Client: The target is a ketosteroid isomerase homolog from Chitinophaga niabensis.

Target sequence: MQRILLSIILPLLFALPLKAQKDSVQRVINKEVWVPFIKAFNEGNTEAFLAVHSKDVSRVVENSIWDYKEYAQHTREGNAAMKEHKQAQKLELRFTRRVVNGNRAYDVGYYKGTATDADGTSRSYYGKFTVLLRKEKGQWKILMDQDSPEDASEATFQKASPME

Starting nanobody, numbered sequentially: QVQLQESGGGLVQAGGSLRLSCAASGIIDNINAMAWYRQTPGKQRERIAIIGRTGSTDYVDSVKGRFTISRDDAKNTMYLQMNSLIPEDTAVYYCNLLRQEGIQLENFWGRGTQVTVSS

Computed backbone of the complex, before any changes:
């Protein structure tokens, strides 16, 4: 009788602290990485955008893997072109899977991007993202990111969980 | 992976016309915008015309009413019709393409074509 009651209580107590710890770490990642990432993206701020990335970052694109130097160059050139063309952009992220273990995190979800041309015409576009994060000197950084339009739509974006 | 090839440059008399072409090859989906730039010796490269995804266009004042940018999506080709040319239009003309790769914007340039307008 006592051993059965202890077994039931132990699983419940273990689950509550782990869930609360995961929620807390993910809120830190939101504050340190995703909020400034979105702000920097929307503003075309190259230095602020790169600041949330590890110096060891690998950016996976359709036909290549960029290191930090290549990623920085492409980001700088893209932001400069957007400003010269008087375009605007806005990004929204939602999550489908988030995992944390120690100094590693894994964030999967969908994004909705909005591009506005100089004439005021807007278009939405969607992608699926997969991101590895590493805690470095007390701060979370993007270590690897990949995105693609595969299986991405307004419908899949709306089903995903907003950032908390 | 995008390659751009300009053609149609050359020597023309003042008051004449030229049509520049820019053929795009490689992975050319998700074009965000295409533009024409020109550069004279000793000056910075200037964007003179842009055509957006919807076909909307914009021009610098010095070419408005004389130059027309257009695109043919079936041929992956952009054009610049240049009318009423003046010697000040003498420059190297560059094709530019802005492509969307996920959330990234990728910028591509052609090698340029010389336009010379004689008086």
């Amino acid at each position: 009788m006592q051993r059965i009651l202890l077994s039931i209580i132990l699983p419940l107590l273990f689950a509550l602290p782990l869930k609360a710890q995961k929620d807390s770490v993910q809120r830190v990642i939101n504050k340190e990485v995703w909020v400034p990432f979105i702000k920097a993206f929307n503003e075309g701020n190259t230095e602020a955008f790169l600041a949330v990335h590890s110096k060891d970052v690998s950016r996976v694109v359709e036909n290549s893997i960029w290191d930090y130097k290549e990623y920085a160059q492409h980001t700088r050139e893209g932001n400069a072109a957007m400003k010269e063309h008087k375009q605007a952009q806005k990004l929204e992220l939602r999550f489908t899977r988030r995992v944390v273990n120690g100094n590693r995190a894994y964030d999967v979800g969908y994004y909705k991007g909005t591009a506005t041309d100089a004439d005021g015409t807007s278009r939405s576009y969607y992608g699926k993202f997969t991101v590895l994060l590493r805690k470095e000197k007390g701060q979370w950084k993007i270590l690897m990111d990949q995105d693609s339009p595969e299986d991405a739509s307004e419908a899949t974006f709306q089903k995903a969980s907003p950032m908390e | 992976q995008v390659q751009l090839q300009e053609s149609g440059g050359g020597l023309v008399q003042a008051g004449g016309s030229l049509r520049l072409s820019c053929a795009a090859s490689g992975i050319i989906d998700n074009i965000n915008a295409m533009a024409w730039y020109r550069q004279t010796p000793g000056k910075q490269r200037e964007r003179i015309a842009i055509i957006g995804r919807t076909g909307s266009t914009d021009y610098v004042d010095s070419v408005k009413g004389r130059f027309t940018i257009s695109r043919d999506d079936a041929k992956n080709t952009m054009y610049l019709q240049m009318n009423s040319l003046i010697p000040e239009d003498t420059a190297v003309y560059y094709c530019n393409l802005l492509r969307q790769e996920g959330i990234q914007l990728e910028n591509f340039w052609g090698r340029g074509t010389q336009v010379t307008v004689s008086s």

Consultant: All structures here, and all verdicts on whether binding rises, falls or holds, are computed rather than measured.

Client: What happens with glycine 52 to tyrosine in the binder's CDR2 and glutamate 101 to lysine in CDR3?

Consultant: Predicted affinity is higher, making this mutant the incumbent. Gly52 has no lasting contact, whereas tyrosine hydrogen-bonds to the target's His85 backbone and lies against Gln87, Asp117 and Ala118. Lys101 replaces a like-charge pairing with the target's Glu62 with a salt bridge. Either mutation could contribute.

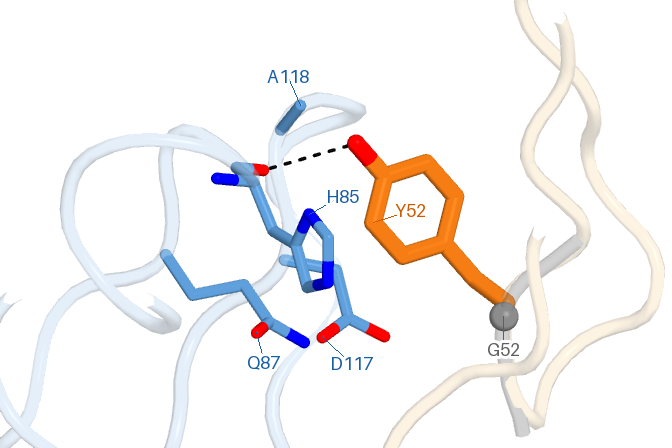
Glycine 52 to tyrosine near His85, Gln87, Asp117 and Ala118, with the old side chain gray, the new one orange and target residues blue. Throughout, dashed lines are the polar contacts of just the one model drawn; only those that persist from model to model count as bonds in the text.

Client: And tyrosine 52 to leucine, with leucine 105 to phenylalanine in CDR3?

Consultant: A predicted loss. Leu52 trades tyrosine's hydrogen bond and broad contact for the target's Asp119 alone, which may be the cost. Phe105 meets the same target residues as leucine, Gly78 and Met82.

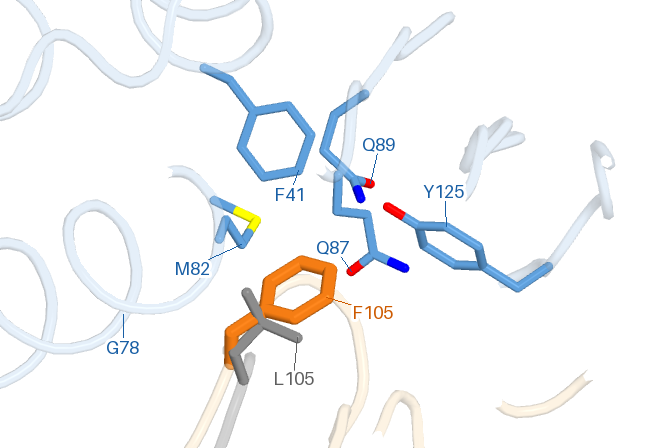
Leucine 105 to phenylalanine near the target's Gly78 and Met82.

Client: What about leucine 98 to asparagine in CDR3, with leucine 105 to phenylalanine?

Consultant: This underperforms in silico. Position 98 exchanges a nonpolar contact with the target's Ala81 for His85 and a hydrogen bond to Gln87, while Phe105 leaves Gly78 for Gln87, Gln89 and Ala115. The binder's Asn32, Arg47 and Tyr52 each lose a hydrogen bond, perhaps outweighing the new contacts.

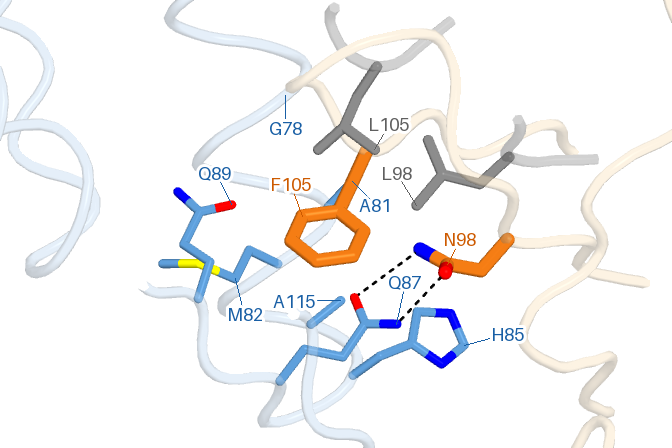
Leucine 98 to asparagine and leucine 105 to phenylalanine, with the target's Ala81, Met82 and Gln87.

Client: Isoleucine 50 to leucine and arginine 53 to tyrosine in CDR2, plus glycine 102 to serine in CDR3?

Consultant: Predicted affinity is lower. Leu50 stays against the target's His85, Tyr53 meets Arg123 without arginine's repulsion, and Ser102 adds a hydrogen bond to Asp147. The binder's Arg47 loses its bond to His85, but otherwise the contacts explain little.

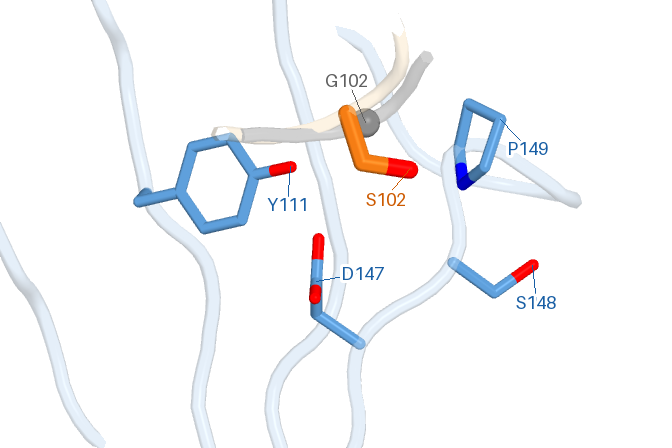
Glycine 102 to serine near the target's Tyr111 and Asp147.

Client: Threonine 54 to serine in CDR2, with isoleucine 103 to proline in CDR3?

Consultant: The mutant underperforms in silico. Ser54 gains a hydrogen bond to the target's Asp119, but Pro103 loses Leu91 and both backbone bonds, to Tyr111 and Asp147. Proline has no amide hydrogen and restricts the loop, making it the likelier cause.

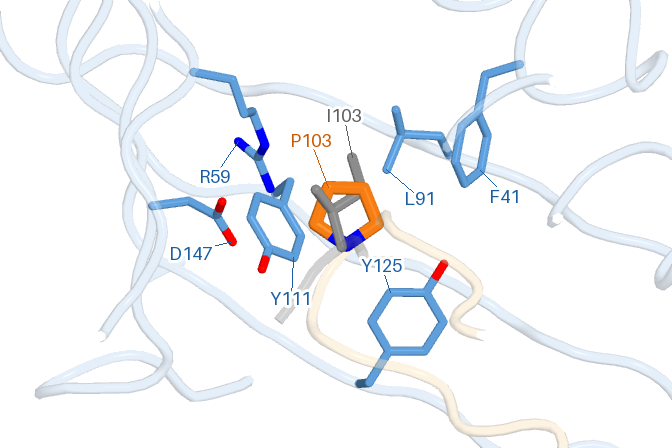
Isoleucine 103 to proline among the target's Phe41, Leu91, Tyr111 and Asp147.

Client: Glutamine 100 to tyrosine and glutamine 104 to histidine, both in CDR3?

Consultant: A large predicted loss. Tyr100 keeps the target's Tyr125 and adds Ala115. His104 gives up glutamine's hydrogen bond to Arg59 and contact with Trp66, turning to Phe49 and Tyr71. Rings may fit here less well than flexible amides, though neither mutation is isolated.

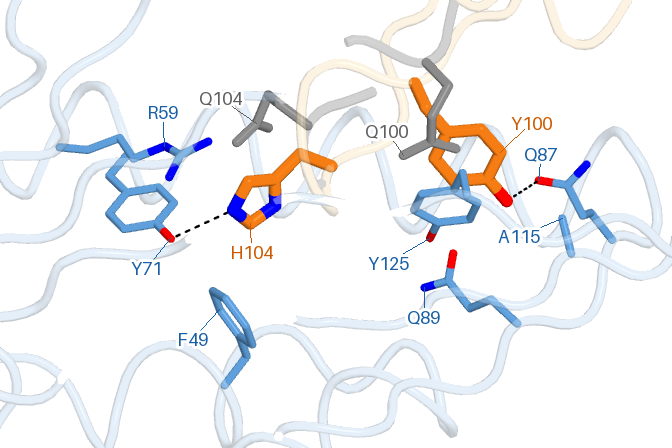
Glutamine 100 to tyrosine and glutamine 104 to histidine, with the target's Arg59, Tyr71 and Tyr125.

Client: Asparagine 32 to glycine in CDR1, and serine 56 to threonine in CDR2?

Consultant: Predicted affinity is about level, so the incumbent stays. Gly32 drops the hydrogen bond to the target's Gln87, while Thr56 keeps serine's bond to Asp119 and adds surface contact there. The effects may be small or may cancel.

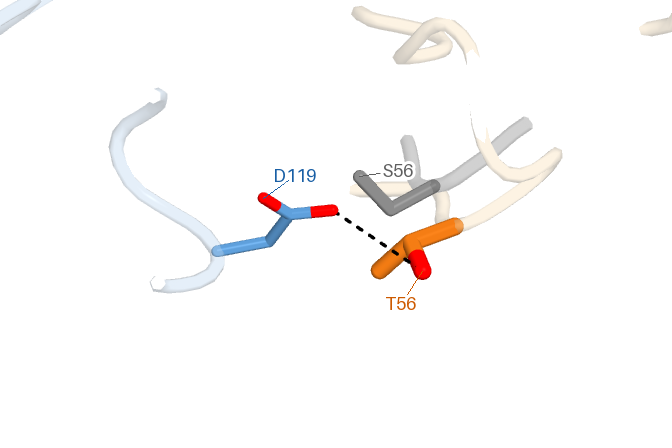
Serine 56 to threonine beside the target's Asp119.

Client: Arginine 53 to proline, with leucine 105 to phenylalanine?

Consultant: A predicted gain, and both carry forward. Pro53 still touches the target's Arg123 but removes the neighboring positive charge. Phe105 keeps Gly78 and Met82 and now reaches Gln89 and Tyr125. Charge relief and phenylalanine each appeared in losing mutants, so the combination may matter.

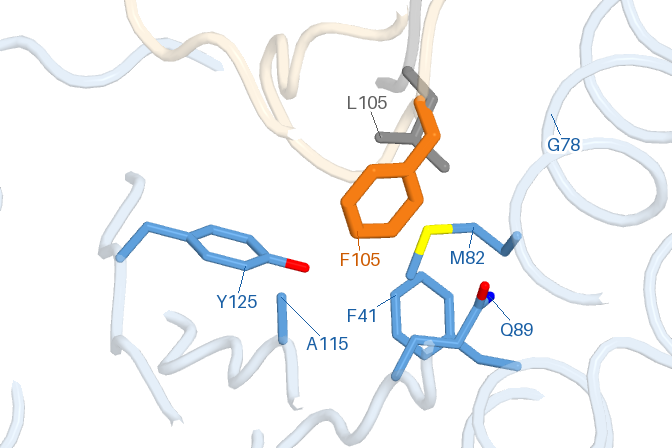
Leucine 105 to phenylalanine among the target's Gly78, Met82, Gln89 and Tyr125.

Client: Tyrosine 52 to leucine, with asparagine 96 to arginine in CDR3?

Consultant: Predicted affinity is much lower. Leu52 retains only the target's Asp117. Arg96 forms a salt bridge with Glu84 but gives up asparagine's hydrogen bond to His85. Both mutations thus remove a bond to that histidine, which the bridge apparently cannot offset.

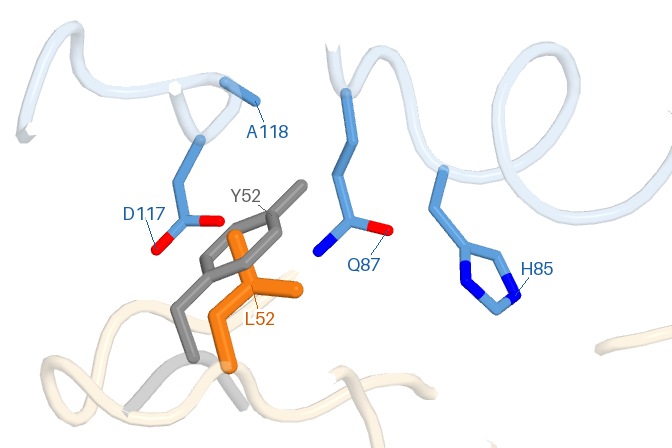
Tyrosine 52 to leucine near the target's His85, Gln87, Asp117 and Ala118.

Client: Within CDR3, glycine 102 to arginine, phenylalanine 105 to leucine and asparagine 107 to lysine?

Consultant: This underperforms badly in silico. Arg102 and Lys107 replace glancing contacts with salt bridges to the target's Asp147 and Glu84, respectively. However, Leu105 no longer reaches Gln89 or Tyr125, and the binder's Asn32 and Asn96 lose hydrogen bonds. The long charged chains may disturb the fit.

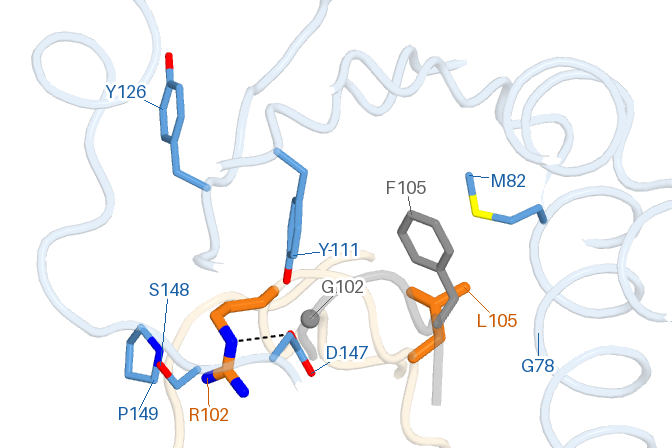
Glycine 102 to arginine and phenylalanine 105 to leucine, with the target's Met82, Tyr111 and Asp147.

Client: Tyrosine 52 to leucine, with isoleucine 103 to leucine?

Consultant: The result is a predicted loss. Leu52 again keeps only the target's Asp117, and the binder's Asn32 loses bonds to Gln87 and Arg123. Leu103 exchanges the target's Phe37 and Phe49 for Phe41 and Leu91 and adds backbone bonds, evidently without rescuing the mutant.

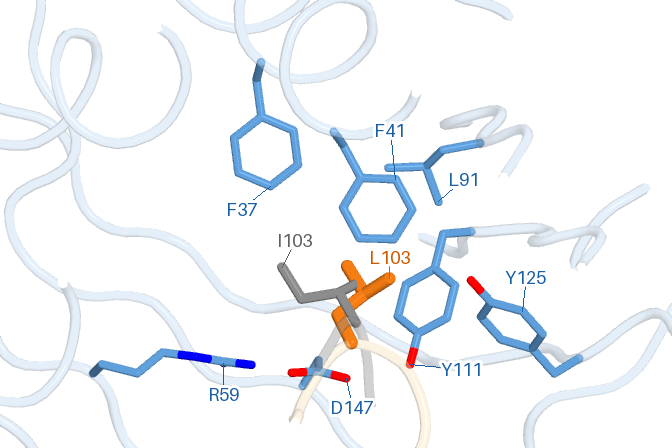
Isoleucine 103 to leucine among the target's Phe37, Phe41, Leu91 and Tyr111.

Client: Isoleucine 50 to alanine, with asparagine 107 to serine?

Consultant: Predicted affinity drops. Alanine is too short to maintain isoleucine's contact with the target's His85, while position 107 only grazes the target either way. Lost cover over the histidine is the likelier explanation.

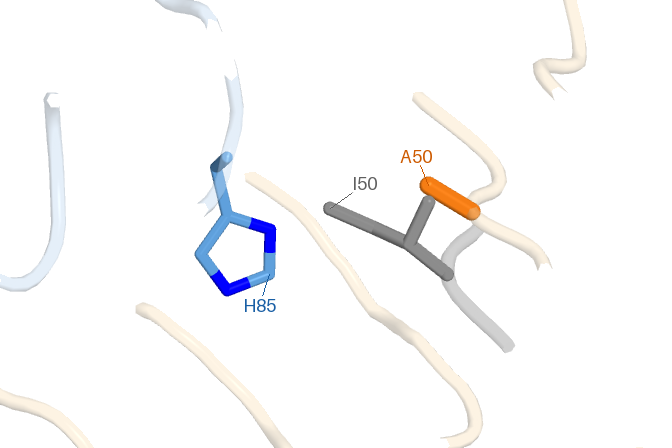
Isoleucine 50 to alanine beside the target's His85.

Client: Alanine 33 to isoleucine in CDR1, with tyrosine 52 to leucine and threonine 54 to serine?

Consultant: This outperforms the incumbent in silico and replaces it. Ile33 rests against the target's His85 and Gln87, which alanine hardly reaches. Leu52 moves to Asp119, and Ser54 swaps contact with Thr121 for a hydrogen bond to Asp119. Leu52 and Ser54 previously appeared only in losing mutants, so Ile33 plausibly makes up for the tyrosine, though it is never tried alone.

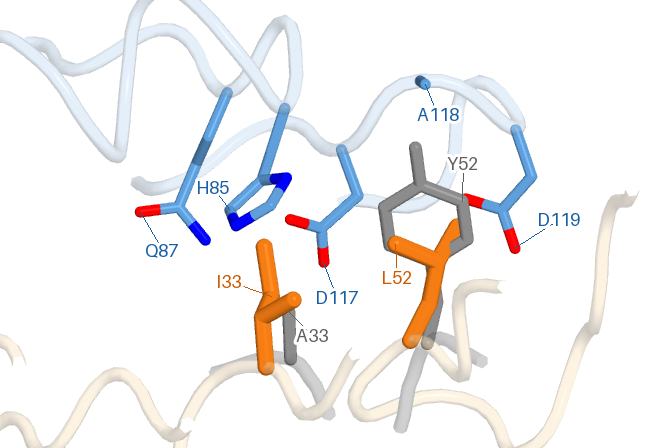
Alanine 33 to isoleucine and tyrosine 52 to leucine, with the target's His85, Gln87 and Asp119.

Client: Isoleucine 103 to leucine, phenylalanine 105 to glycine and asparagine 107 to threonine?

Consultant: Predicted affinity is lower. Leu103 touches more of the target, but Gly105 surrenders the ring's contacts with Phe41, Met82 and Gln89, and Thr107 keeps Glu77 while losing Ala81. Emptying that largely hydrophobic space probably costs affinity.

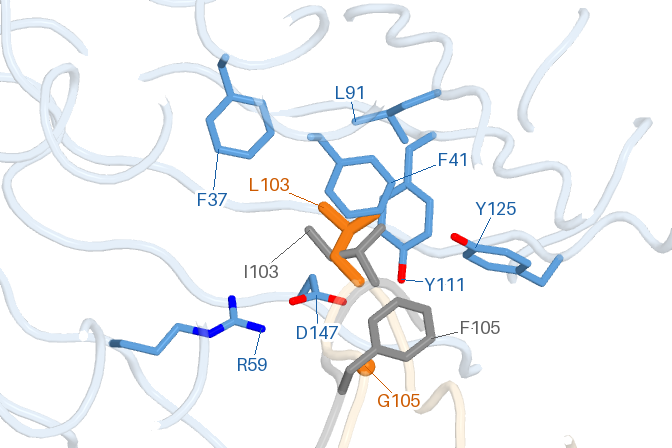
Isoleucine 103 to leucine and phenylalanine 105 to glycine, with the target's Phe37, Phe41 and Tyr111.

Client: Isoleucine 33 to serine, serine 54 to aspartate and asparagine 96 to aspartate?

Consultant: A steep predicted loss, with a shifted pose. Ser33 no longer covers the target's His85 and Gln87, and Asp54 loses the bond to Asp119, possibly through repulsion. Asp96 still bonds to His85, but the binder's Arg47 and Ile50 lose their hold on it.

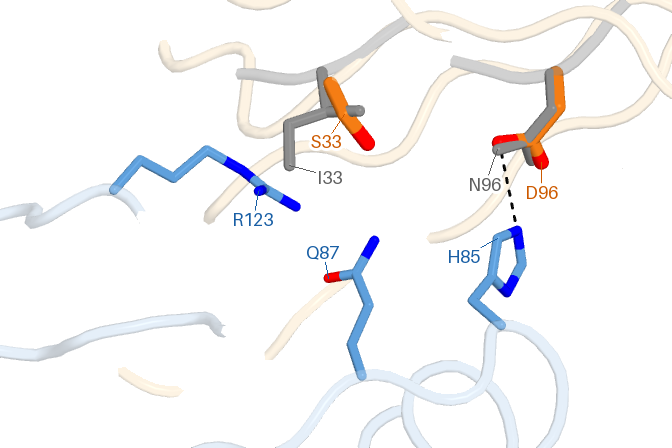
Isoleucine 33 to serine and asparagine 96 to aspartate near the target's His85 and Gln87, with the old binder laid onto the new pose.

Client: Serine 54 to leucine, with isoleucine 103 to methionine?

Consultant: It underperforms in silico. Leu54 touches the target's Thr121 but has no hydroxyl for Asp119. Met103 adds Phe37, Leu91 and a backbone bond to Asp147. The lost hydrogen bond, or the cost of ordering a flexible methionine, may outweigh these.

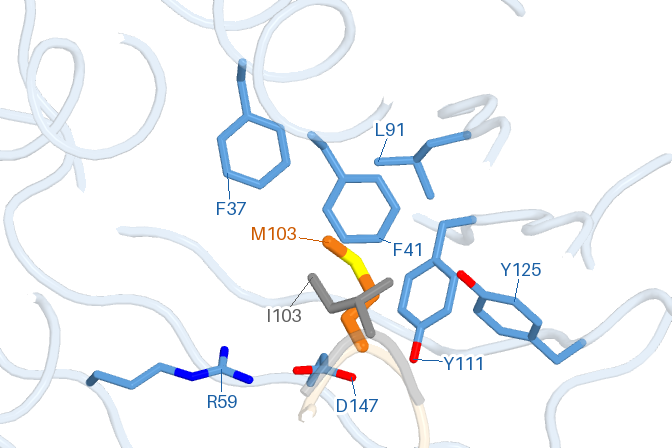
Isoleucine 103 to methionine among the target's Phe37, Phe41, Leu91 and Tyr111.

Client: Which design is best overall?

Consultant: The incumbent carrying Ile33, Leu52, Pro53, Ser54, Lys101 and Phe105. Its predicted affinity is far above the start's, and its modelled interface is confident.

Final sequence: QVQLQESGGGLVQAGGSLRLSCAASGIIDNINIMAWYRQTPGKQRERIAIILPSGSTDYVDSVKGRFTISRDDAKNTMYLQMNSLIPEDTAVYYCNLLRQKGIQFENFWGRGTQVTVSS

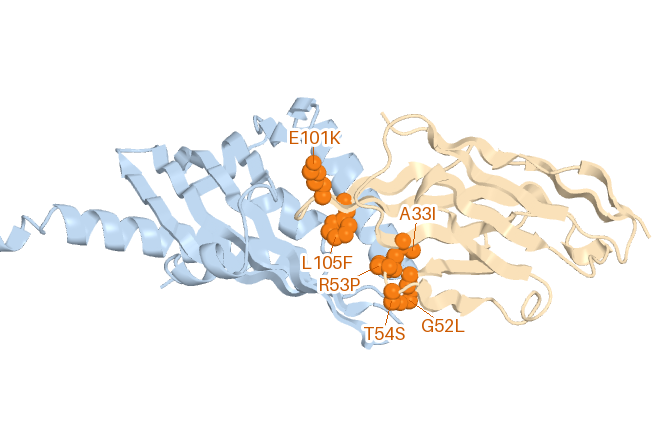
The final complex, with the target pale blue, the binder pale orange and side chains differing from the start as orange spheres.

Client: What does this target want from a binder?

Consultant: The predictions favor enclosing the target's His85, with isoleucines at binder positions 33 and 50 and hydrogen bonds from Arg47 and Asn96. In CDR3 they favor Ile103, with its backbone free to bond, against the target's Phe41 and Tyr111, and a large hydrophobic residue at 105 against Met82. They also favor positive residues at 99 and 101 facing the target's Glu62, glutamine at 104 for Arg59, small hydroxyls at 54 and 56 for Asp119, and an uncharged 53 beside Arg123. Leucine succeeds tyrosine at 52 only alongside Ile33 and Ser54.

Because mutations come in groups, these preferences are inferences. The predictions argue against proline at 103, aspartate at 54, paired rings at 100 and 104, shrinking 33, 50 or 105, and adding salt bridges at 96, 102 or 107 at the expense of existing contacts.